# A nanobody against a phage protein from Pseudomonadota

The starting design is a 126-residue nanobody that rests its CDR2 and CDR3 loops against a phage protein from Pseudomonadota, mostly along one helix.

Target: MQKLTLDYIKSLIVNADYQRFGDALTVCVLTLKNGFTVTGESACINKADFDADIGQKIAYDNAVEKIWQLEGYLAVQRKYEAAL

Starting design: DVQLVESGGGLVQAGGSLRVSCAASGRTDSTKTMGWFRQAPGKEREFVAAIVLISDSTYYADSVKGRFTISRDSAKNTVYLQMNSLKPEDTAVYYCAASRSQDLYLGRYSDGYDYWGQGTQVTVSS

Backbone model:
Amino acid sequence: MQKLTLDYIKSLIVNADYQRFGDALTVCVLTLKNGFTVTGESACINKADFDADIGQKIAYDNAVEKIWQLEGYLAVQRKYEAAL
Amino acid sequence: DVQLVESGGGLVQAGGSLRVSCAASGRTDSTKTMGWFRQAPGKEREFVAAIVLISDSTYYADSVKGRFTISRDSAKNTVYLQMNSLKPEDTAVYYCAASRSQDLYLGRYSDGYDYWGQGTQVTVSS
Repeated sequence: MQKLTLDYIKSLIVNADYQRFGDALTVCVLTLKNGFTVTGESACINKADFDADIGQKIAYDNAVEKIWQLEGYLAVQRKYEAAL
Repeated sequence: DVQLVESGGGLVQAGGSLRVSCAASGRTDSTKTMGWFRQAPGKEREFVAAIVLISDSTYYADSVKGRFTISRDSAKNTVYLQMNSLKPEDTAVYYCAASRSQDLYLGRYSDGYDYWGQGTQVTVSS
């Protein structure tokens, strides 16, 4: 199986958009090279603890986790197809 | 359960540099954040830096921002703290910590971490 690396995962991302909704929610939308999109979000329970930088990082991290899952699935599917 | 072992501490002159390391072993597949904390004699343990493993997102305490860099080597399950431009007030026992959460709102606080190392002493002489 081809090894997936974080460098490869990051190389798939061509754009990151961030949006704040209210005082506590941050959403990140990552656009991949093939045009597919994934989203991640963060919510701060206490409005007084909100931090825009941390919120964006959490939302980004959650979106990146989805890319890992997609690429992991694809790697297994390619191996399965090659054995047909 | 995760075991964390710090190394690389020592004595260094003010203005100097030092790198400390944290090797993780055991059930590391559930670990999502690694952090560094420090505790000087008579003071509370304070946050230094954190790294989120899925993305390498990092966060730093204001007191070390620009001087310290947290990084990792995923192949070795090892996290590093590169400390540059060291000051006497950086003298402390440095602790590595691991969390099953990737929520950086929690990762700034010691209560957000599930596993701790025994620490490594860093002493900065004036």

Every structure and every change in binding here is computed, not measured. Numbering runs sequentially along each chain, not by an antibody scheme.

In CDR2, the binder's Ser55 and Ser57 hydrogen-bond to the target's Asp61, while the binder's Ile54 lies against the target's Glu65 and Trp68. In CDR3, Gln102 hydrogen-bonds to the target's Asn62 and Glu65, and Leu104, Tyr105 and Arg108 gather around the target's Ile54 and Ile58. Both chains have an Ile54, so note the owner.

Each round edits the template, meaning the best design so far, and is judged against it. All edits are to the binder.

## The serines of CDR2 and the contacts of CDR3

True or false: serine 55 to arginine, with serine 57 to tyrosine, would favor binding? False; predicted binding is far worse. Both serines donate or accept hydrogen bonds at the target's Asp61, and the variant has no reliable placement on the target. Arginine could pair with aspartate in principle, but these long or bulky side chains may not fit where serine does.

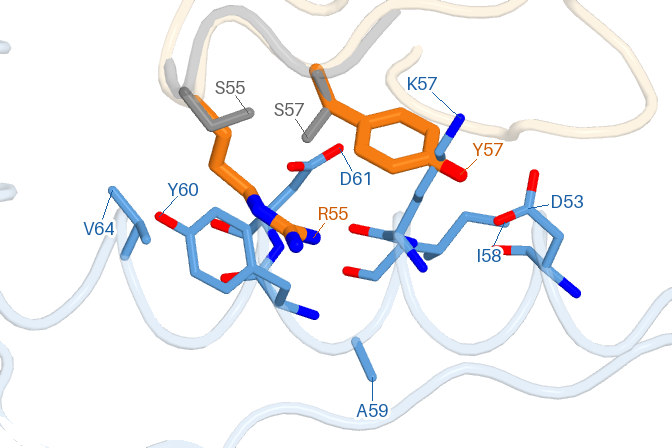
Arg55 and Tyr57 laid onto the earlier pose near the target's Lys57, Tyr60 and Asp61, with old side chains gray, new ones orange and target residues blue. The close-ups each come from a single predicted structure, whose polar contacts are dashed; only those that persist from model to model count as bonds in the text.

Does tyrosine 105 to phenylalanine, with aspartate 114 to alanine, retain, exceed or fall short of the template's binding? It is predicted to fall far short. Phe105 still meets the target's Cys44, Ile54 and Ile58, but loses the target's Phe50 and the hydrogen bond to the backbone of its Asp51. Position 114 makes no lasting contact, so the missing hydroxyl is the likelier cause.

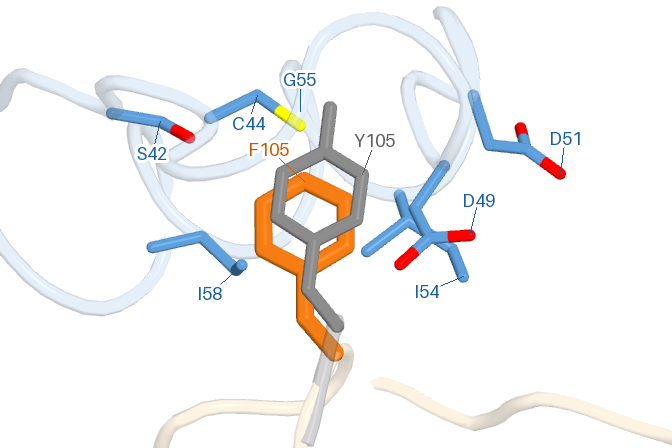
Tyrosine 105 to phenylalanine, beside the target's Cys44, Asp51, Ile54 and Ile58.

What comes of glutamine 102 to arginine, with glycine 107 to alanine? Predicted binding improves. Arg102 keeps the hydrogen bond to the target's Asn62 and now lies along its Glu65, forming a salt bridge where glutamine offered a neutral hydrogen bond. That charge pairing is a plausible cause, though Ala107, which makes no lasting contact, might help by stiffening the loop. Both edits enter the template.

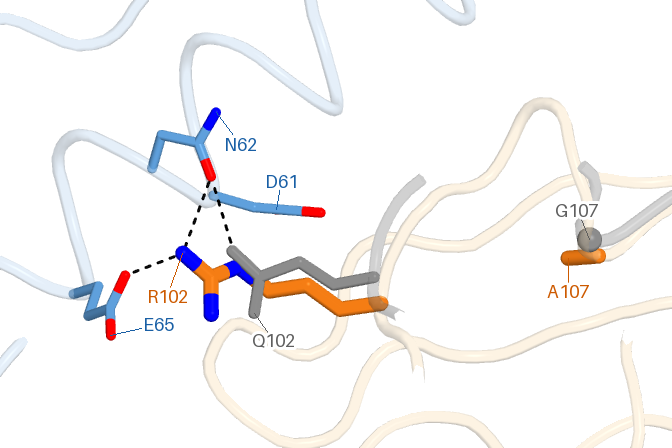
Glutamine 102 to arginine and glycine 107 to alanine, with the target's Asp61, Asn62 and Glu65.

Would aspartate 103 to glutamate, with tyrosine 105 to serine, favor binding? No; the prediction is much worse. Asp103 only grazes the target's Ile58, whereas Tyr105 is deeply engaged, and the variant finds no dependable pose. Serine keeps a hydroxyl, but probably lacks the reach to deliver it, and has no ring to cover the target's isoleucines.

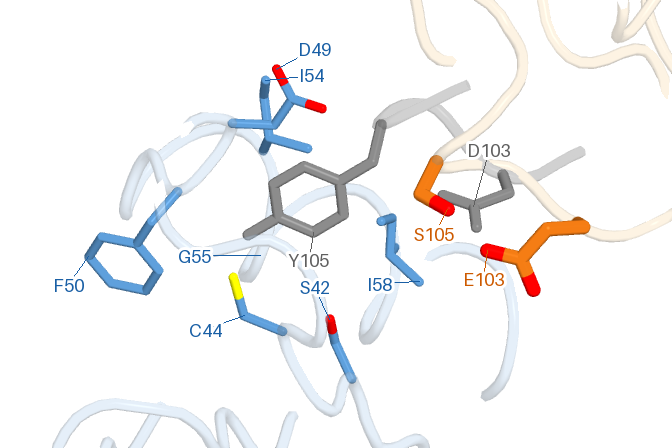
Tyrosine 105 to serine and aspartate 103 to glutamate, near the target's Cys44, Phe50, Ile54 and Ile58.

## Along the target's helix

Does serine 55 to aspartate, with tyrosine 59 to tryptophan, keep pace with the template? It falls far behind in predicted binding, and its placement is uncertain. Aspartate would put a negative charge beside the target's Asp61, serine's former partner. Tryptophan may also be too large where Tyr59 leans on the target's Ile54. Either edit could be responsible.

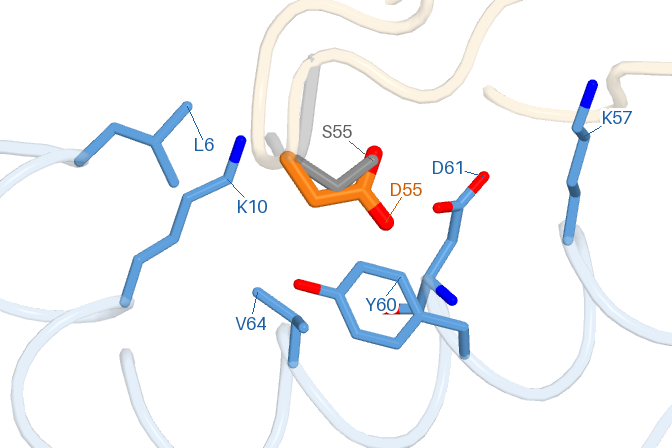
Serine 55 to aspartate, laid onto the earlier pose near the target's Lys10, Tyr60 and Asp61.

How does tyrosine 105 to tryptophan, with arginine 108 to glutamine, fare? Predicted binding is badly impaired. Trp105 covers the same patch and even reaches the target's Gly55, but the hydrogen bond to the backbone of the target's Asp51 disappears. Gln108 only brushes the target's Ile54, which arginine rested against. A bigger ring apparently cannot make up for these losses.

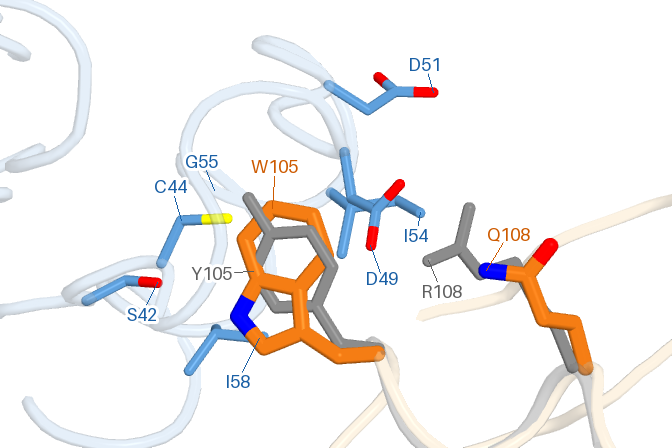
Tyrosine 105 to tryptophan and arginine 108 to glutamine, by the target's Asp51, Ile54, Gly55 and Ile58.

True or false: arginine 102 to tyrosine, with tyrosine 109 to isoleucine, would help binding? False; it is predicted to hurt greatly, and no trustworthy pose emerges. Tyrosine cannot form Arg102's salt bridge with the target's Glu65. Lost charge is unlikely to be the whole story, since neutral glutamine held a pose here. The rigid ring may fit poorly, or Tyr109 may support the loop without engaging the target.

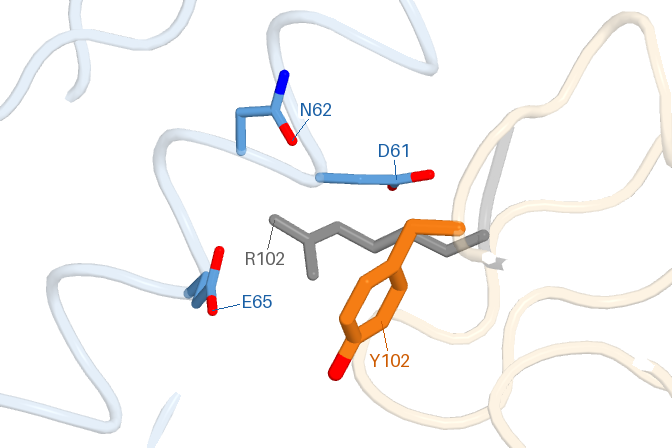
Arginine 102 to tyrosine, laid onto the earlier pose by the target's Asp61, Asn62 and Glu65.

Does serine 57 to threonine, with tyrosine 113 to tryptophan, match, beat or trail the template? It beats it in predicted binding. Thr57 preserves the hydrogen bond to the target's Asp61 and adds contact with the target's Lys57, as suits a side chain with the same hydroxyl plus a methyl. Position 113 has no lasting contact either way, though an indirect contribution is possible. Both edits are carried forward.

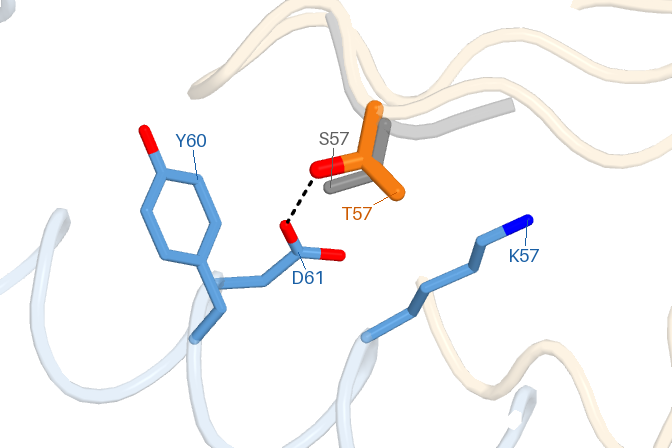
Serine 57 to threonine, beside the target's Lys57, Tyr60 and Asp61.

What follows from leucine 104 to tryptophan, with tyrosine 105 to isoleucine? A large predicted loss of binding. Position 104 trades the target's Lys57 and Ile58 for its Ile54, and Ile105 disengages. Elsewhere, Thr57 gains contact with the target's Tyr60 and Asp61, but the binder's Ile54, Arg102 and Arg108 all lose packing. Such scattered changes suggest that the whole nanobody shifts.

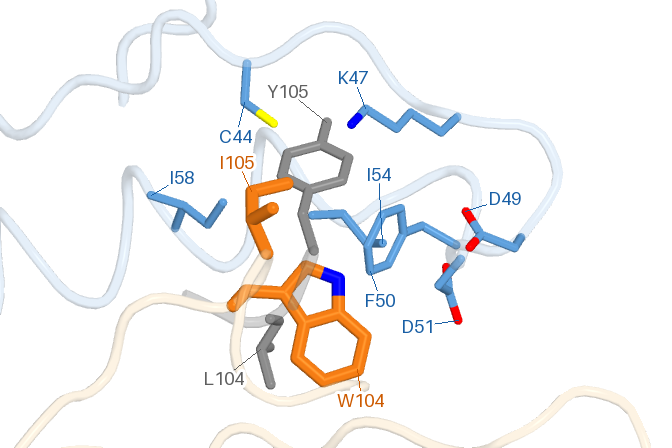
Leucine 104 to tryptophan and tyrosine 105 to isoleucine, near the target's Phe50, Asp51, Ile54 and Ile58.

## The margins of CDR3 and the flanks of CDR2

Would serine 110 to proline, with aspartate 114 to asparagine, favor binding? No; predicted binding is essentially unaffected. Neither position engages the target before or after, although Thr57 settles against the target's Asp61. This part of CDR3 seems to tolerate a stiffer backbone and a lost charge. The template stays.

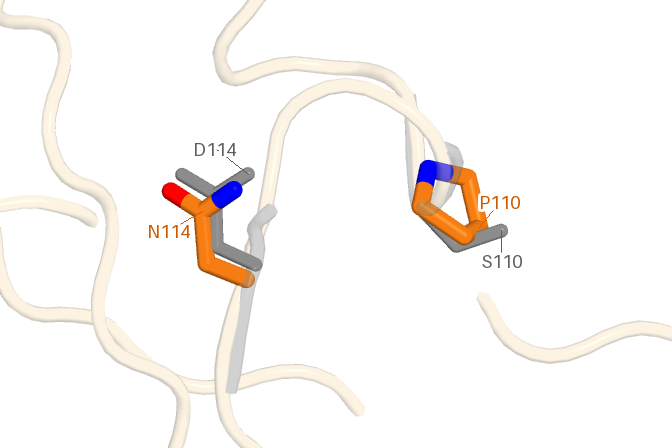
Serine 110 to proline and aspartate 114 to asparagine, with no target residue close enough to draw.

Where does valine 52 to proline, with threonine 58 to serine, stand against the template? Far below it in predicted binding. Pro52 still touches the target's Asp61, but position 58 loses its backbone hydrogen bond to the target's Lys57. Thr57 also loses its bond to the target's Asp61, and Arg102 its packing against the target's Glu65, despite new contacts elsewhere. The pair may reshape CDR2.

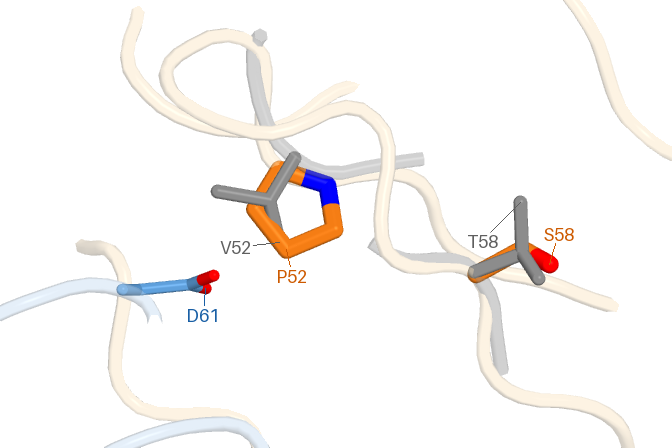
Valine 52 to proline and threonine 58 to serine, with the target's Asp61.

What is the effect of arginine 100 to glutamate, with aspartate 111 to serine? Predicted binding is about the same. One charge is reversed and another removed, but neither position has a lasting partner on the target, which probably explains the indifference. Neither edit is kept.

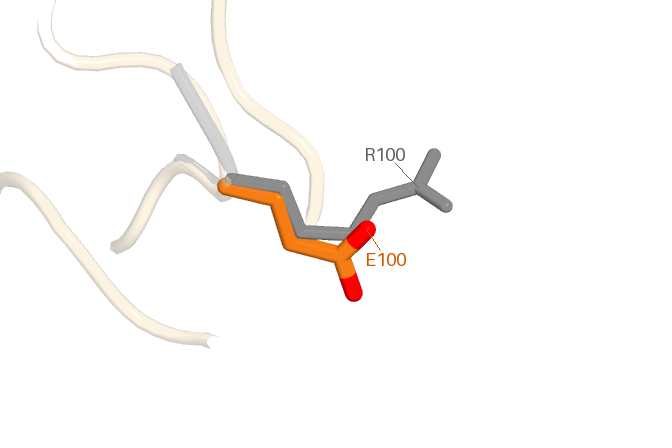
Arginine 100 to glutamate, with no target residue near enough to show.

True or false: valine 52 to isoleucine, with arginine 108 to tyrosine, would strengthen binding? False; it is expected to weaken sharply, with no credible pose. Val52 sits against the target's Asp61, where an extra carbon may crowd the neighboring hydrogen bonds. At 108, a stiff ring may not follow arginine's flexible chain over the target's Ile54. The two effects cannot be separated.

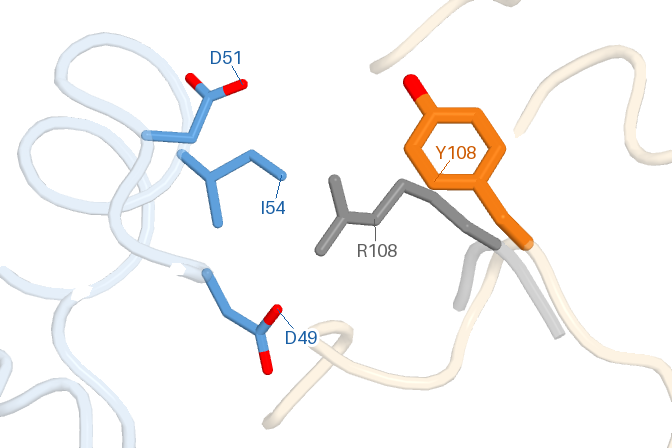
Arginine 108 to tyrosine, laid onto the earlier pose near the target's Asp49, Asp51 and Ile54.

Does aspartate 111 to serine, with aspartate 114 to asparagine, retain, exceed or fall short of the template's binding? It is predicted to retain it. Both positions remain out of steady reach of the target, so these negative charges appear dispensable. The template is unchanged.

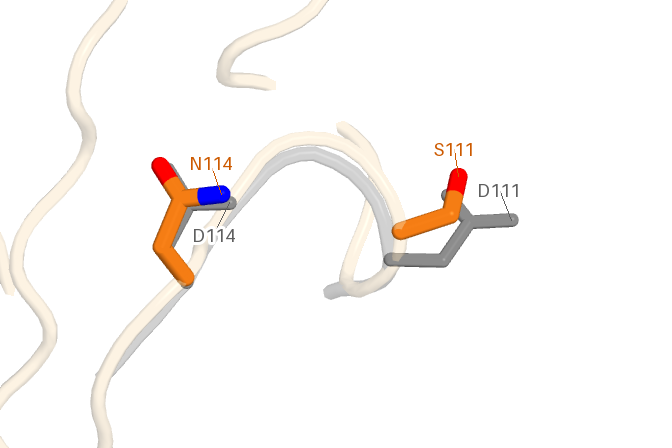
Aspartate 111 to serine and aspartate 114 to asparagine, with no target residue in drawing range.

What happens with threonine 57 to asparagine and threonine 58 to serine? Predicted binding drops steeply. Yet Asn57 still touches the target's Lys57 and hydrogen-bonds to its Asp61, Ser58 keeps the backbone bond to that lysine, and the binder's Ile54 gains contact with that aspartate. The contacts do not explain this loss. Ser58 appears in two poor variants, but never alone.

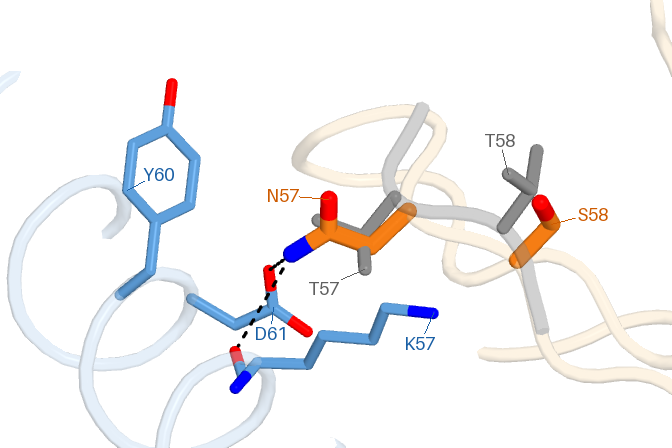
Threonine 57 to asparagine and threonine 58 to serine, by the target's Lys57, Tyr60 and Asp61.

Would serine 110 to proline, with aspartate 111 to serine, improve binding? No; the prediction hardly moves. Each edit has been tolerated in another pairing, and together they still make no lasting target contact. Neither joins the template.

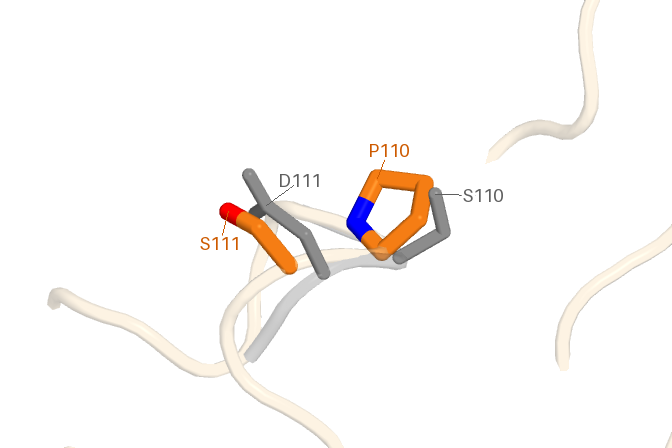
Serine 110 to proline and aspartate 111 to serine, with no target residue close enough to appear.

## The binder's positions 54, 55 and 105

How does isoleucine 54 to lysine, with tyrosine 105 to isoleucine, compare with the template? It falls far short in predicted binding and cannot be placed with confidence. Lysine might pair with the target's Glu65, but is probably a poorer partner than isoleucine for the ring of the target's Trp68. Ile105, meanwhile, offers neither tyrosine's ring nor its hydroxyl, so both loops may lose their grip.

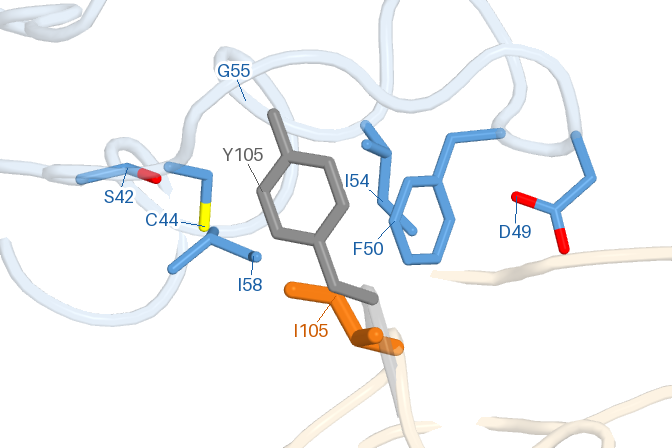
Tyrosine 105 to isoleucine, near the target's Cys44, Phe50, Ile54 and Ile58.

What results from serine 55 to arginine, with tyrosine 105 to glycine? Predicted binding is severely impaired, and the pose is unresolved. Arginine replaces a small hydrogen-bonding residue tucked against the target's Tyr60 and Asp61, while glycine removes the entire side chain spanning the target's Cys44, Phe50 and Ile58. Crowding at one site and a gap at the other could both contribute.

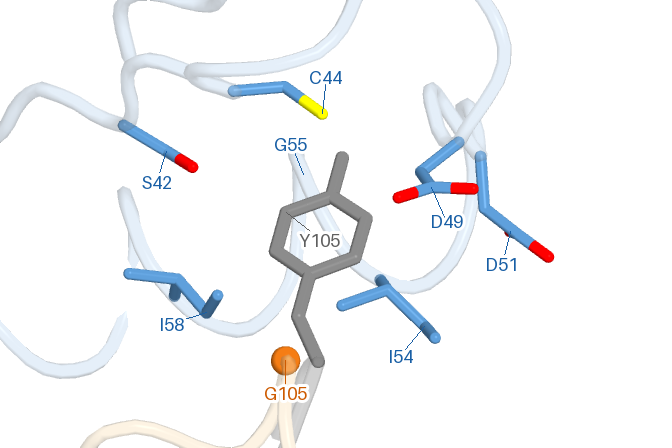
Tyrosine 105 to glycine, laid onto the earlier pose near the target's Cys44, Asp51, Ile54 and Ile58.

## The whole interface

The best design carries serine 57 to threonine, glutamine 102 to arginine, glycine 107 to alanine and tyrosine 113 to tryptophan. It is predicted to bind better than the start, with moderate confidence in the modelled interface.

Final design: DVQLVESGGGLVQAGGSLRVSCAASGRTDSTKTMGWFRQAPGKEREFVAAIVLISDTTYYADSVKGRFTISRDSAKNTVYLQMNSLKPEDTAVYYCAASRSRDLYLARYSDGWDYWGQGTQVTVSS

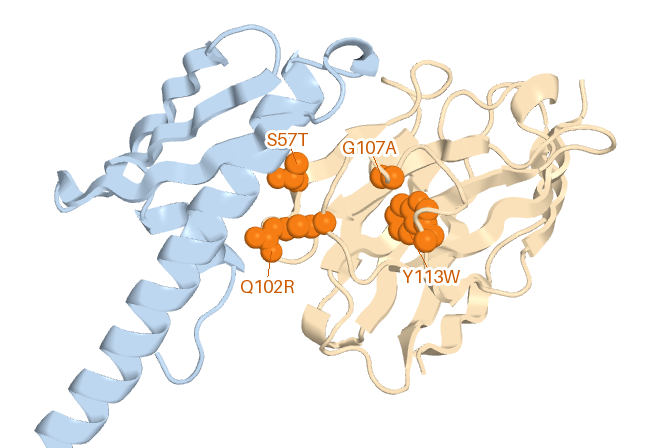
The final complex, with the target pale blue, the binder pale orange and the side chains that differ from the start as orange spheres.

What does this target want? Because the edits came in pairs, preferences at single positions are inferences. In CDR3, the predictions favor tyrosine at 105, with a ring for the target's Cys44, Phe50, Ile54 and Ile58 and a hydroxyl within reach of its Asp51 backbone. Every variant replacing it fares far worse. They also favor arginine at 102, pairing with the target's Glu65, and keeping Leu104 and Arg108 against the target's isoleucines.

In CDR2, they favor small hydroxyl side chains, Ser55 and Thr57, around the target's Asp61, and the binder's hydrophobic Ile54 against the target's Trp68, with Val52, Thr58 and Tyr59 left in place. Positions 100, 110, 111 and 114 tolerate some change without predicted gain. The predictions argue against bulk or charge around Asp61 on the target, and against any substitute tried for the binder's Tyr105, even another aromatic ring.